Engineer: The target is a fruit body lectin from Pezizomycotina: MAYTIKVRVYQTNTNAFFNIVERGIWHYANGGTWGEEKGGHKLTMDESGTSGMLRFVSEGGEEAFWVVAGIHKSVRWVDIVTNIIREDTCVKSLPEYYNGTKPERVAAREAQRESWAATNSEGRRISAKYTNPDGPNFDLNIVIG

The starting design is an 83-residue minibinder: DEDEDEDEYFFFRIVAKTEDGEMSFEIPVTEEMAEFLKEMAKKLGVDLKDDDDKIVLNEEQLDAFDELLEKFQRMLFEEARRR

Co-folded model of the target and the binder:
């Protein structure tokens, strides 16, 4: 069964601008792709058990975080990790949600959340919320405070 | 402001085959940067074939490529911004 997650990013702060520096996809062979859509990014997935990660870095390079969104057992999930360093690329980090090396990552995927938020060491709040959580075509809003 | 000629960026795809599964990732590049990435991948022993719009790496090549890419982007950013 195919799923989509349409991601829109809103930056409401006035003191840092973030760019997406990397987009990752877990289980590429299962037909996952990122695409561009008016006003955002669209993750297309051919089956459950796939996910995509967006890595954000501020223009000064001083703040970084990722948002990961996917489908676990036919249910959407989302997670946010702040205070990452440059070496925490999607390549190295996305497998942590599946391979058991970091139980908290697997637990976050299995929690199948409709929304999540985290505050970084600078006091910046990053949030993500599905506005249409019942699929198979989801809308996810990311807000960078 | 989109009238600047070579500032158009697109996501360039890199596929990695790891022991935990296959994954892909994409980074924003210009066409010139994509050609540099392909040349760097060839130097790492990557066999570039009909899939000109992506690079396929094994785990060891991926680690080396990721380090080179970070260094390359940093050099370009500093040179363009300060000079």
């Amino acid at each position: 069964m195919a799923y989509t997650i349409k991601v829109r990013v809103y930056q409401t702060n006035t003191n840092a601008f973030f760019n997406i520096v990397e987009r990752g996809i877990w289980h590429y062979a299962n037909g996952g792709t990122w695409g561009e859509e008016k006003g955002g990014h669209k993750l297309t997935m051919d089956e459950s058990g796939t996910s995509g990660m967006l890595r954000f870095v501020s223009e000064g390079g001083e703040e970084a975080f990722w948002v990961v969104a996917g489908i676990h057992k036919s249910v959407r999930w989302v997670d946010i990790v702040t205070n990452i360093i440059r070496e925490d690329t999607c390549v190295k980090s996305l497998p942590e949600y599946y391979n058991g090396t970091k139980p908290e990552r697997v637990a976050a995927r299995e929690a199948q959340r409709e929304s999540w938020a985290a505050t970084n060491s600078e006091g910046r709040r990053i949030s993500a919320k599905y506005t249409n959580p019942d699929g198979p075509n989801f809308d996810l809003n990311i807000v960078i405070g | 402001d989109e009238d600047e000629d070579e500032d158009e960026y697109f996501f360039f795809r890199i596929v990695a085959k790891t022991e935990d599964g296959e994954m892909s990732f994409e980074i924003p590049v210009t066409e010139e940067m994509a050609e540099f990435l392909k040349e760097m991948a060839k130097k790492l022993g990557v066999d570039l074939k009909d899939d000109d719009d992506k690079i396929v790496l094994n785990e060891e090549q991926l680690d080396a490529f990721d380090e080179l890419l970070e260094k390359f982007q940093r050099m370009l950013f500093e040179e363009a911004r300060r000079r």

Where do they meet?

Analyst: The binder's second strand pairs with a target strand, its Glu22, Ser24 and Glu26 making backbone hydrogen bonds to target His27, Ile25 and Arg23. Its second helix lies by target Arg86, Glu87 and Val91. All structures and outcomes here are computed predictions, with no laboratory measurement behind them. Each round modifies the best design so far, the parent sequence, and only improvements carry forward.

Engineer: Binder Pro28, on the second strand, rests on target Val21. How does P28I compare with the parent sequence?

Analyst: It probably underperforms. No reliable complex is predicted; proline's rigid ring may help shape this part of the strand.

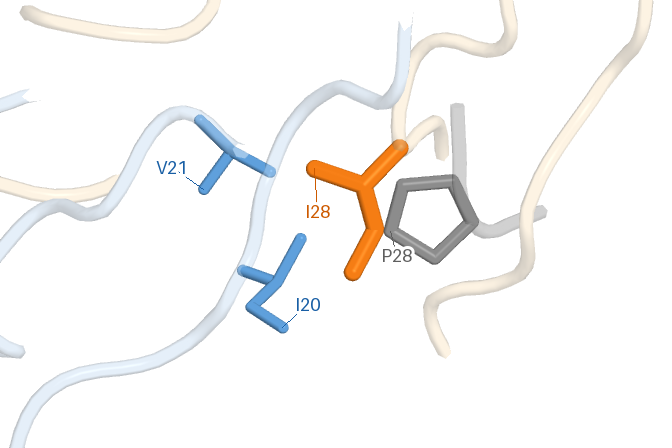
P28I beside target Ile20 and Val21, with the old side chain gray, the new one orange and target residues blue. Dashes in these pictures mark polar contacts in a single prediction; the text goes by what most predictions agree on, which may be fewer bonds.

Engineer: Binder Phe25 packs against target Glu22 and Val91, while helical Asp66 grazes target Thr89 and Lys92. True or false: F25L with D66S binds less tightly?

Analyst: False; predicted binding is roughly equal. Leu25 keeps target Val91, Ser66 has no stable contact, and binder Gln73 gains target Val21, perhaps offsetting the losses.

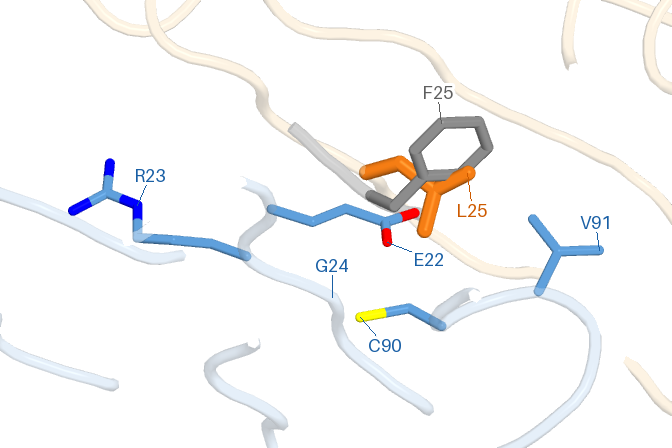
F25L near target Glu22, Cys90 and Val91.

Engineer: Binder Glu22 pairs with target His27, and helical Phe77 brushes target Glu59. How do E22K and F77Q affect the favourability of binding?

Analyst: It is predicted to rise, and both carry forward. Lys22 keeps the backbone bond and adds packing against target His27, while Gln77 hydrogen-bonds to target Ser58's backbone. Either could explain the gain.

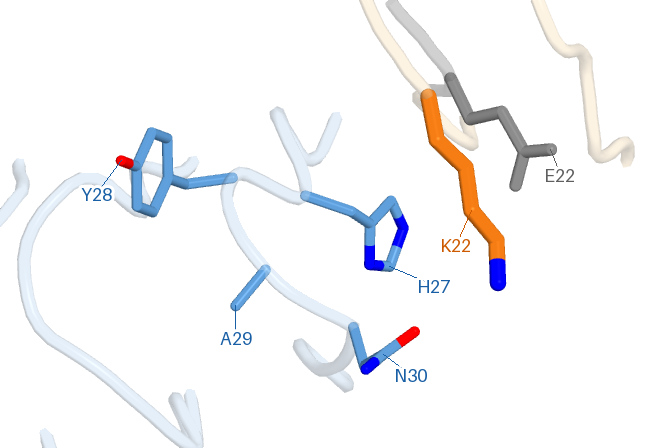
E22K near target His27, Tyr28 and Asn30.

Engineer: Binder Arg13, on the first strand, skims target His27 and Gly32, while Lys22 holds that same histidine. Do R13Y and K22I make a stronger binder or a weaker one?

Analyst: A weaker one, by prediction, with no dependable pose. Isoleucine may fit the histidine less well than flexible lysine, but Tyr13 could also be responsible.

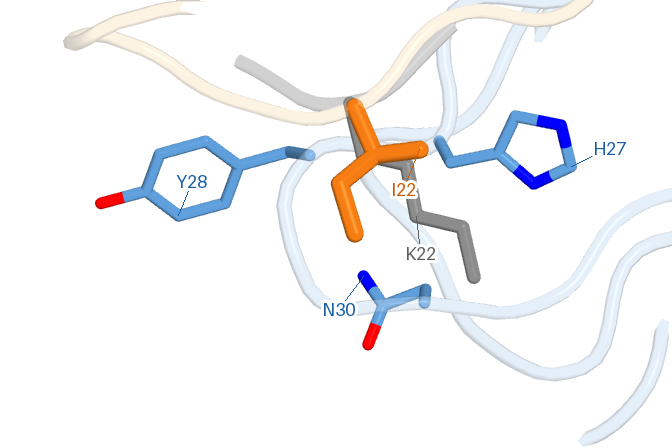
K22I near target His27, Tyr28 and Asn30.

Engineer: Binder Glu26 salt-bridges target Arg23. Asp66, though near target Glu22's like charge, now touches target Val91, hydrogen-bonds to Thr89 and salt-bridges Lys92. Evaluate E26V with D66E.

Analyst: It probably falls far below the parent sequence, and its placement is uncertain. Valine cannot form a salt bridge, and the longer glutamate may misalign the helix's contacts.

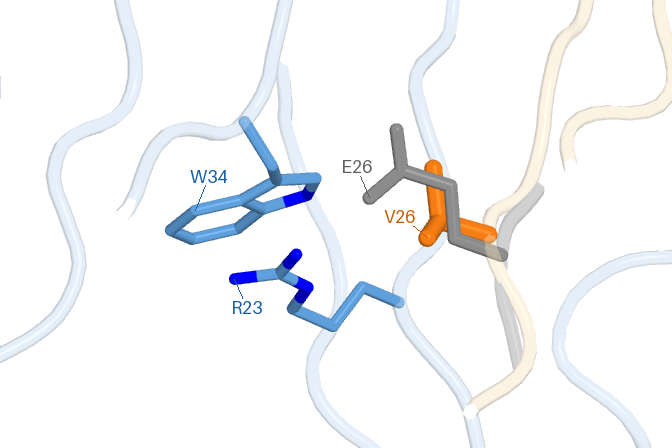
E26V near target Arg23 and Trp34.

Engineer: D66G alone removes the binder side chain touching target Thr89, Val91 and Lys92. True or false: it binds less tightly?

Analyst: True, as modelled. Gly66 makes no lasting contact, and binder Ser24 stops packing against target His27, although binder Met23 gains target Leu94. Lost polar bonds and a floppier helix are plausible causes.

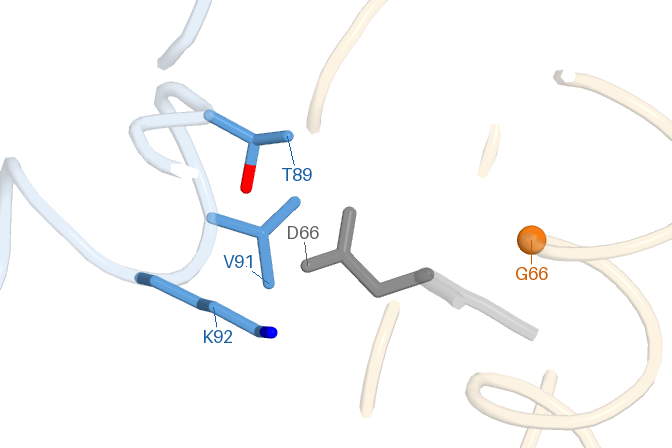
D66G near target Thr89, Val91 and Lys92.

Engineer: Binder Pro28 sits on target Val21, and helical Arg81 just reaches target Gly60. What do P28T and R81K do to favourability?

Analyst: It drops sharply in the prediction, leaving no trustworthy pose. A second setback on replacing Pro28 suggests its ring matters, though Lys81 may contribute.

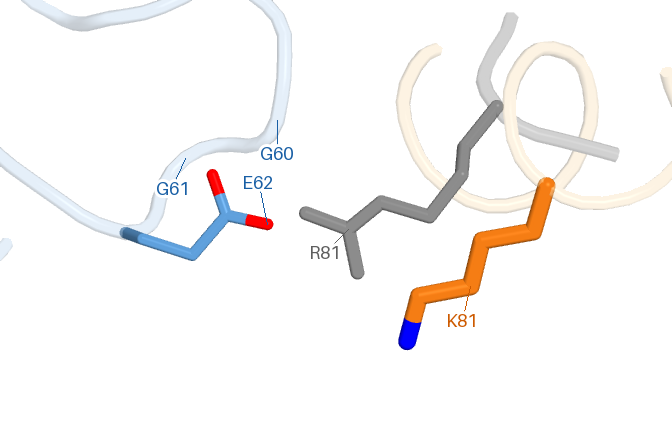
R81K, overlaid on the parent's pose, near target Gly60, Gly61 and Glu62.

Engineer: Binder Phe11, on the first strand, contacts target Ile20 and Arg23. Helical Glu70 salt-bridges target Arg86 but presses against the like-charged Glu87. Is F11M with E70D stronger or weaker?

Analyst: Weaker is the prediction, and the interface is unresolved. Losing the aromatic face or shortening the acid's reach could each be costly.

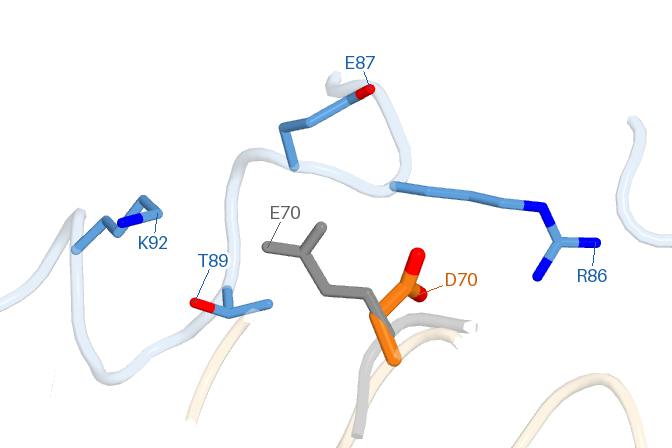
E70D near target Arg86, Glu87, Thr89 and Lys92.

Engineer: Evaluate E70M alone, replacing that binder acid beside target Arg86 and Glu87.

Analyst: It probably matches the parent sequence. Met70 lies against target Glu87 and Thr89, while binder Ser24 loses its packing with target His27. Removing both an attraction and a repulsion may roughly cancel.

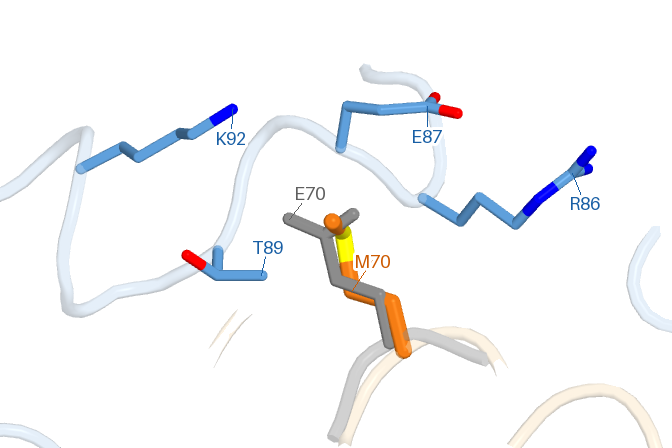
E70M near target Arg86, Glu87 and Thr89.

Engineer: Binder Ser24 bonds to target Ile25 and His27, and helical Arg74 meets target Arg86. True or false: S24T with R74A binds less tightly?

Analyst: False; tighter binding is predicted, and both are kept. Thr24 retains the bonds and adds packing with target Ile25, Ala74 still touches target Arg86, and binder Glu26 gains packing with target Arg23. Threonine's extra methyl, relief of charge repulsion, or both may help.

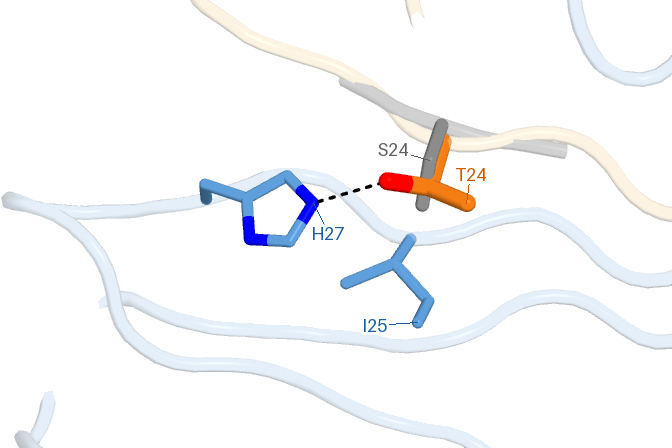
S24T near target Ile25 and His27.

Engineer: Binder Phe11 touches target Ile20, Arg23 and His41, and Glu26 salt-bridges that arginine. How does favourability respond to F11L with E26K?

Analyst: It is computed to fall steeply, with no convincing complex. Lysine probably repels the arginine, and leucine may cover too little of the patch.

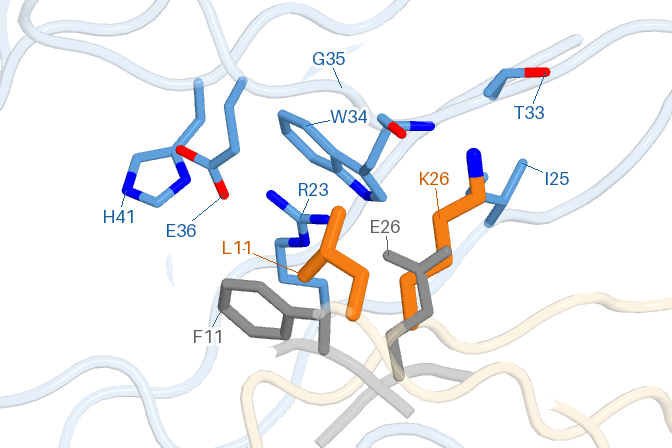
E26K and F11L, overlaid on the parent's pose, near target Arg23, Trp34 and His41.

Engineer: On the pairing strand, binder Met23 contacts target Trp26 and Pro95, and Ile27 contacts target Glu22. Stronger or weaker with M23R and I27E?

Analyst: Much weaker, by prediction, and no pose is reliable. Arginine may be too polar for that greasy patch, while the new glutamate may repel target Glu22.

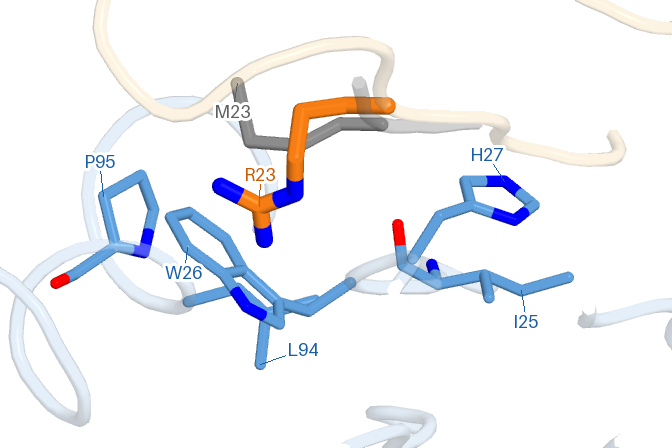
M23R, overlaid on the parent's pose, near target Trp26, Leu94 and Pro95.

Engineer: Binder Glu70 now touches target Glu87 and Thr89 and salt-bridges Lys92. How does E70V compare?

Analyst: It probably outperforms the parent sequence, and replaces it. Val70 nestles against target Arg86 and Glu87. Methionine also removes the charge, without benefit in an earlier parent, so valine's compact shape may matter.

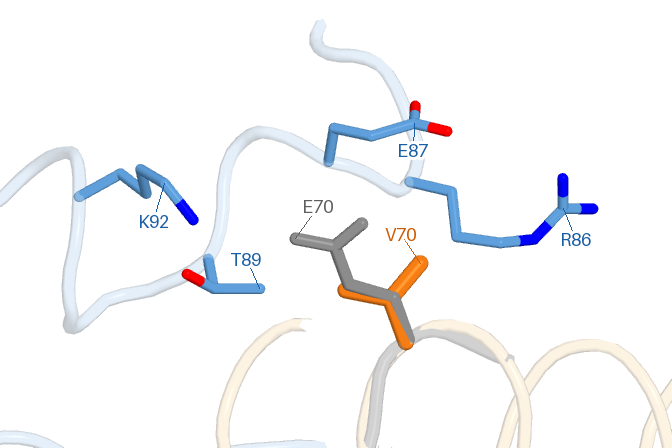
E70V near target Arg86, Glu87 and Lys92.

Engineer: Binder Phe25 lies on target Cys90 and Val91, and Asp66 still engages target Thr89, Val91 and Lys92. True or false: F25R with D66E binds less tightly?

Analyst: True, by a wide predicted margin. Arg25 keeps target Val91 and salt-bridges target Glu22 but leaves Cys90, and Glu66 holds only target Thr89. Binder Met23 gains target Val91 and Leu94. The additions apparently cannot replace the aromatic packing and the bridge to Lys92.

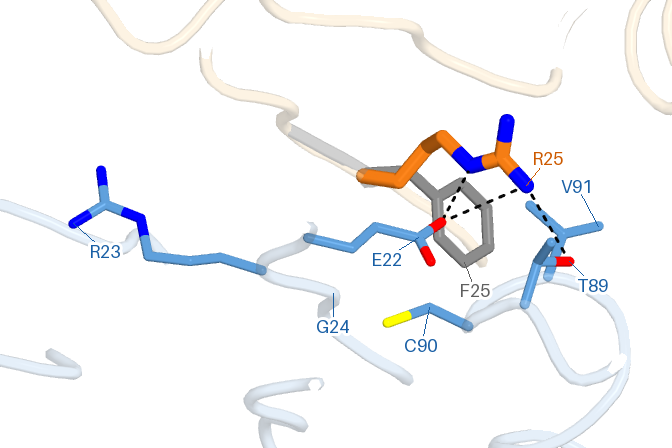
F25R near target Glu22, Cys90 and Val91.

Engineer: Binder Met23 meets target Trp26 and Pro95, and Ile27 meets target Glu22. How do M23L and I27V affect favourability?

Analyst: It is essentially unchanged in the prediction, so neither is kept. Leu23 shifts to target Val91 and Leu94, while Val27 only grazes target Val21 and Glu22. Conservative hydrophobic swaps seem tolerated here.

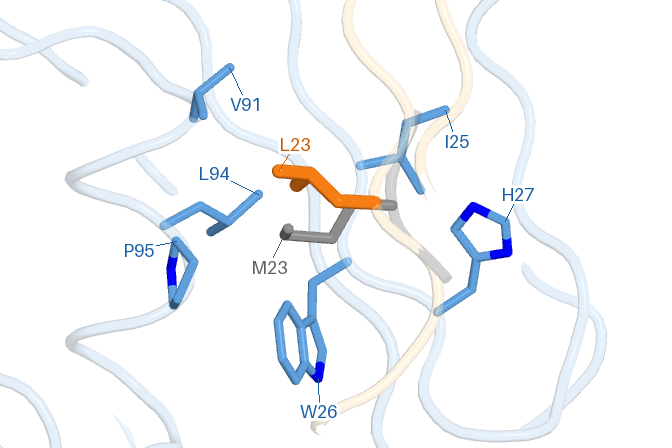
M23L near target Trp26, Val91 and Leu94.

Engineer: Binder Leu62, on the second helix, touches target Val91, while Asp66 bonds to target Thr89 and Lys92. Is L62V with D66Q stronger or weaker?

Analyst: Stronger, as modelled, and both carry forward. Val62 scarcely reaches target Val91. Gln66 loses the salt bridge but hydrogen-bonds to target Thr89 and Glu87's backbone, and binder Leu69 gains target Thr89. A neutral amide can donate hydrogen bonds and avoids repelling target Glu22, which may help, though neither substitution is isolated.

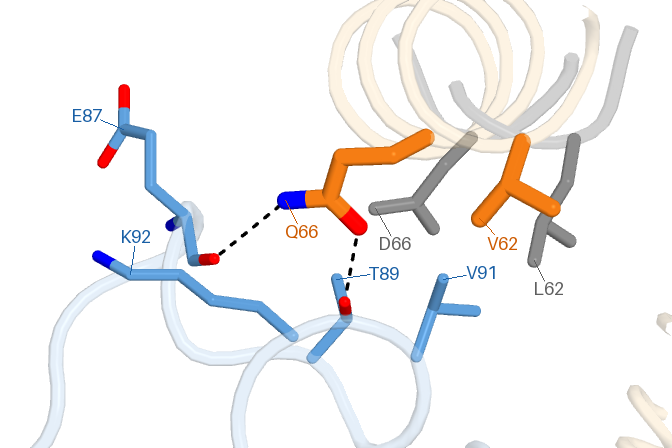
D66Q and L62V near target Glu87, Thr89, Val91 and Lys92.

Engineer: Binder Phe11 covers target Ile20 and Arg23, and Phe25 covers target Cys90 and Val91. Evaluate F11V with F25Y.

Analyst: It probably underperforms badly, with no credible docking. Valine may be too small, or tyrosine's hydroxyl hard to bury.

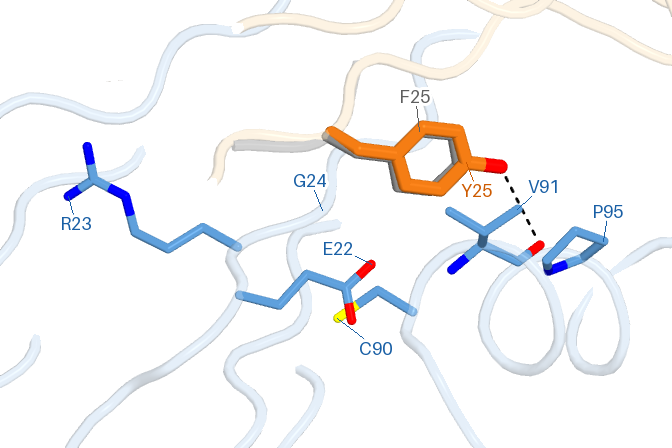
F25Y near target Glu22, Cys90 and Val91.

Engineer: Binder Thr18, on the first strand, has no consistent target contact. True or false: T18F binds less tightly?

Analyst: True; predicted binding is far weaker and the pose uncertain. The contacts do not explain this.

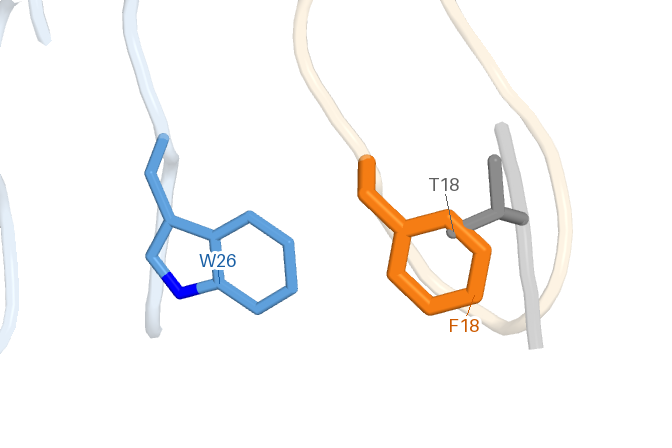
T18F, overlaid on the parent's pose, near target Trp26.

Engineer: F25L alone replaces the binder ring on target Cys90 and Val91. What happens to favourability?

Analyst: It is predicted to go down. Leu25 keeps both contacts, binder Phe11 gains target His41, and binder Gln77 trades target Glu59 and Gly61 for a hydrogen bond to Arg86. Leucine may fill the space less fully, though its neutral result alongside D66S suggests that context matters.

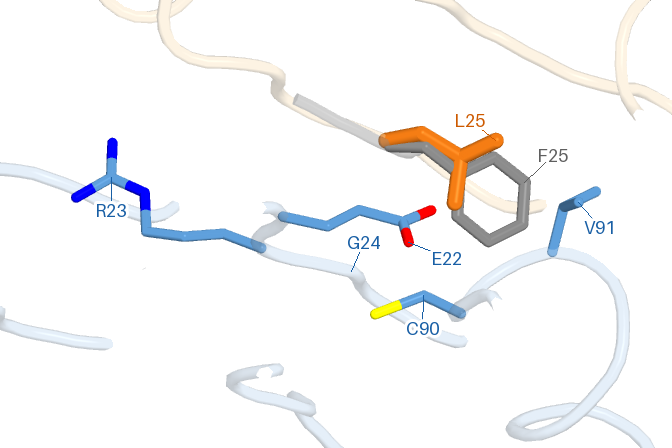
F25L near target Gly24, Cys90 and Val91.

Engineer: Which design comes out best overall?

Analyst: The one carrying E22K, S24T, L62V, D66Q, E70V, R74A and F77Q, predicted to be far better than the start, with a confident interface: DEDEDEDEYFFFRIVAKTEDGKMTFEIPVTEEMAEFLKEMAKKLGVDLKDDDDKIVLNEEQVDAFQELLVKFQAMLQEEARRR

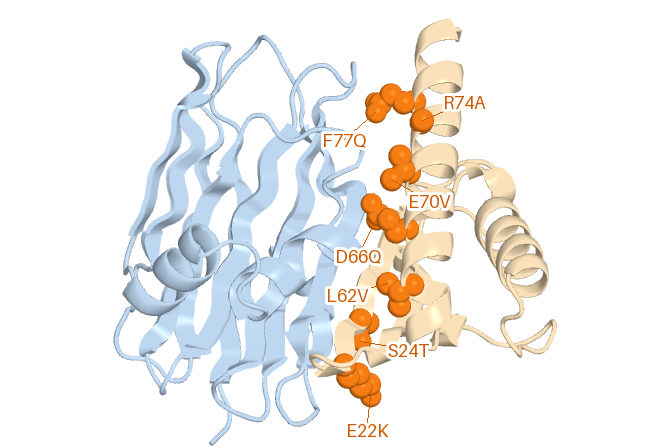
The final complex, with the target pale blue, the binder pale orange and side chains that differ from the start as orange spheres.

Engineer: What does this target want from a binder?

Analyst: The predictions favour a strand paired with target Arg23, Ile25 and His27, carrying glutamate at binder position 26 for the salt bridge, threonine at 24 and lysine at 22. Around it they favour phenylalanine at 11 against target Ile20 and Arg23, phenylalanine at 25 against target Cys90 and Val91, hydrophobic side chains at 23 and 27, and proline at 28.

On the binder's helix they favour uncharged residues facing target Arg86 to Thr89: glutamine at 66, compact valine at 70 and alanine at 74. Binder Gln73, Gln77 and Arg81 add hydrogen bonds to the target's backbone.

They disfavour glycine at binder position 66, phenylalanine at 18, a positive charge at 26, charges at 23, 25 or 27, and smaller replacements for Phe11. Many of these preferences come from paired substitutions, so each position's share remains an inference.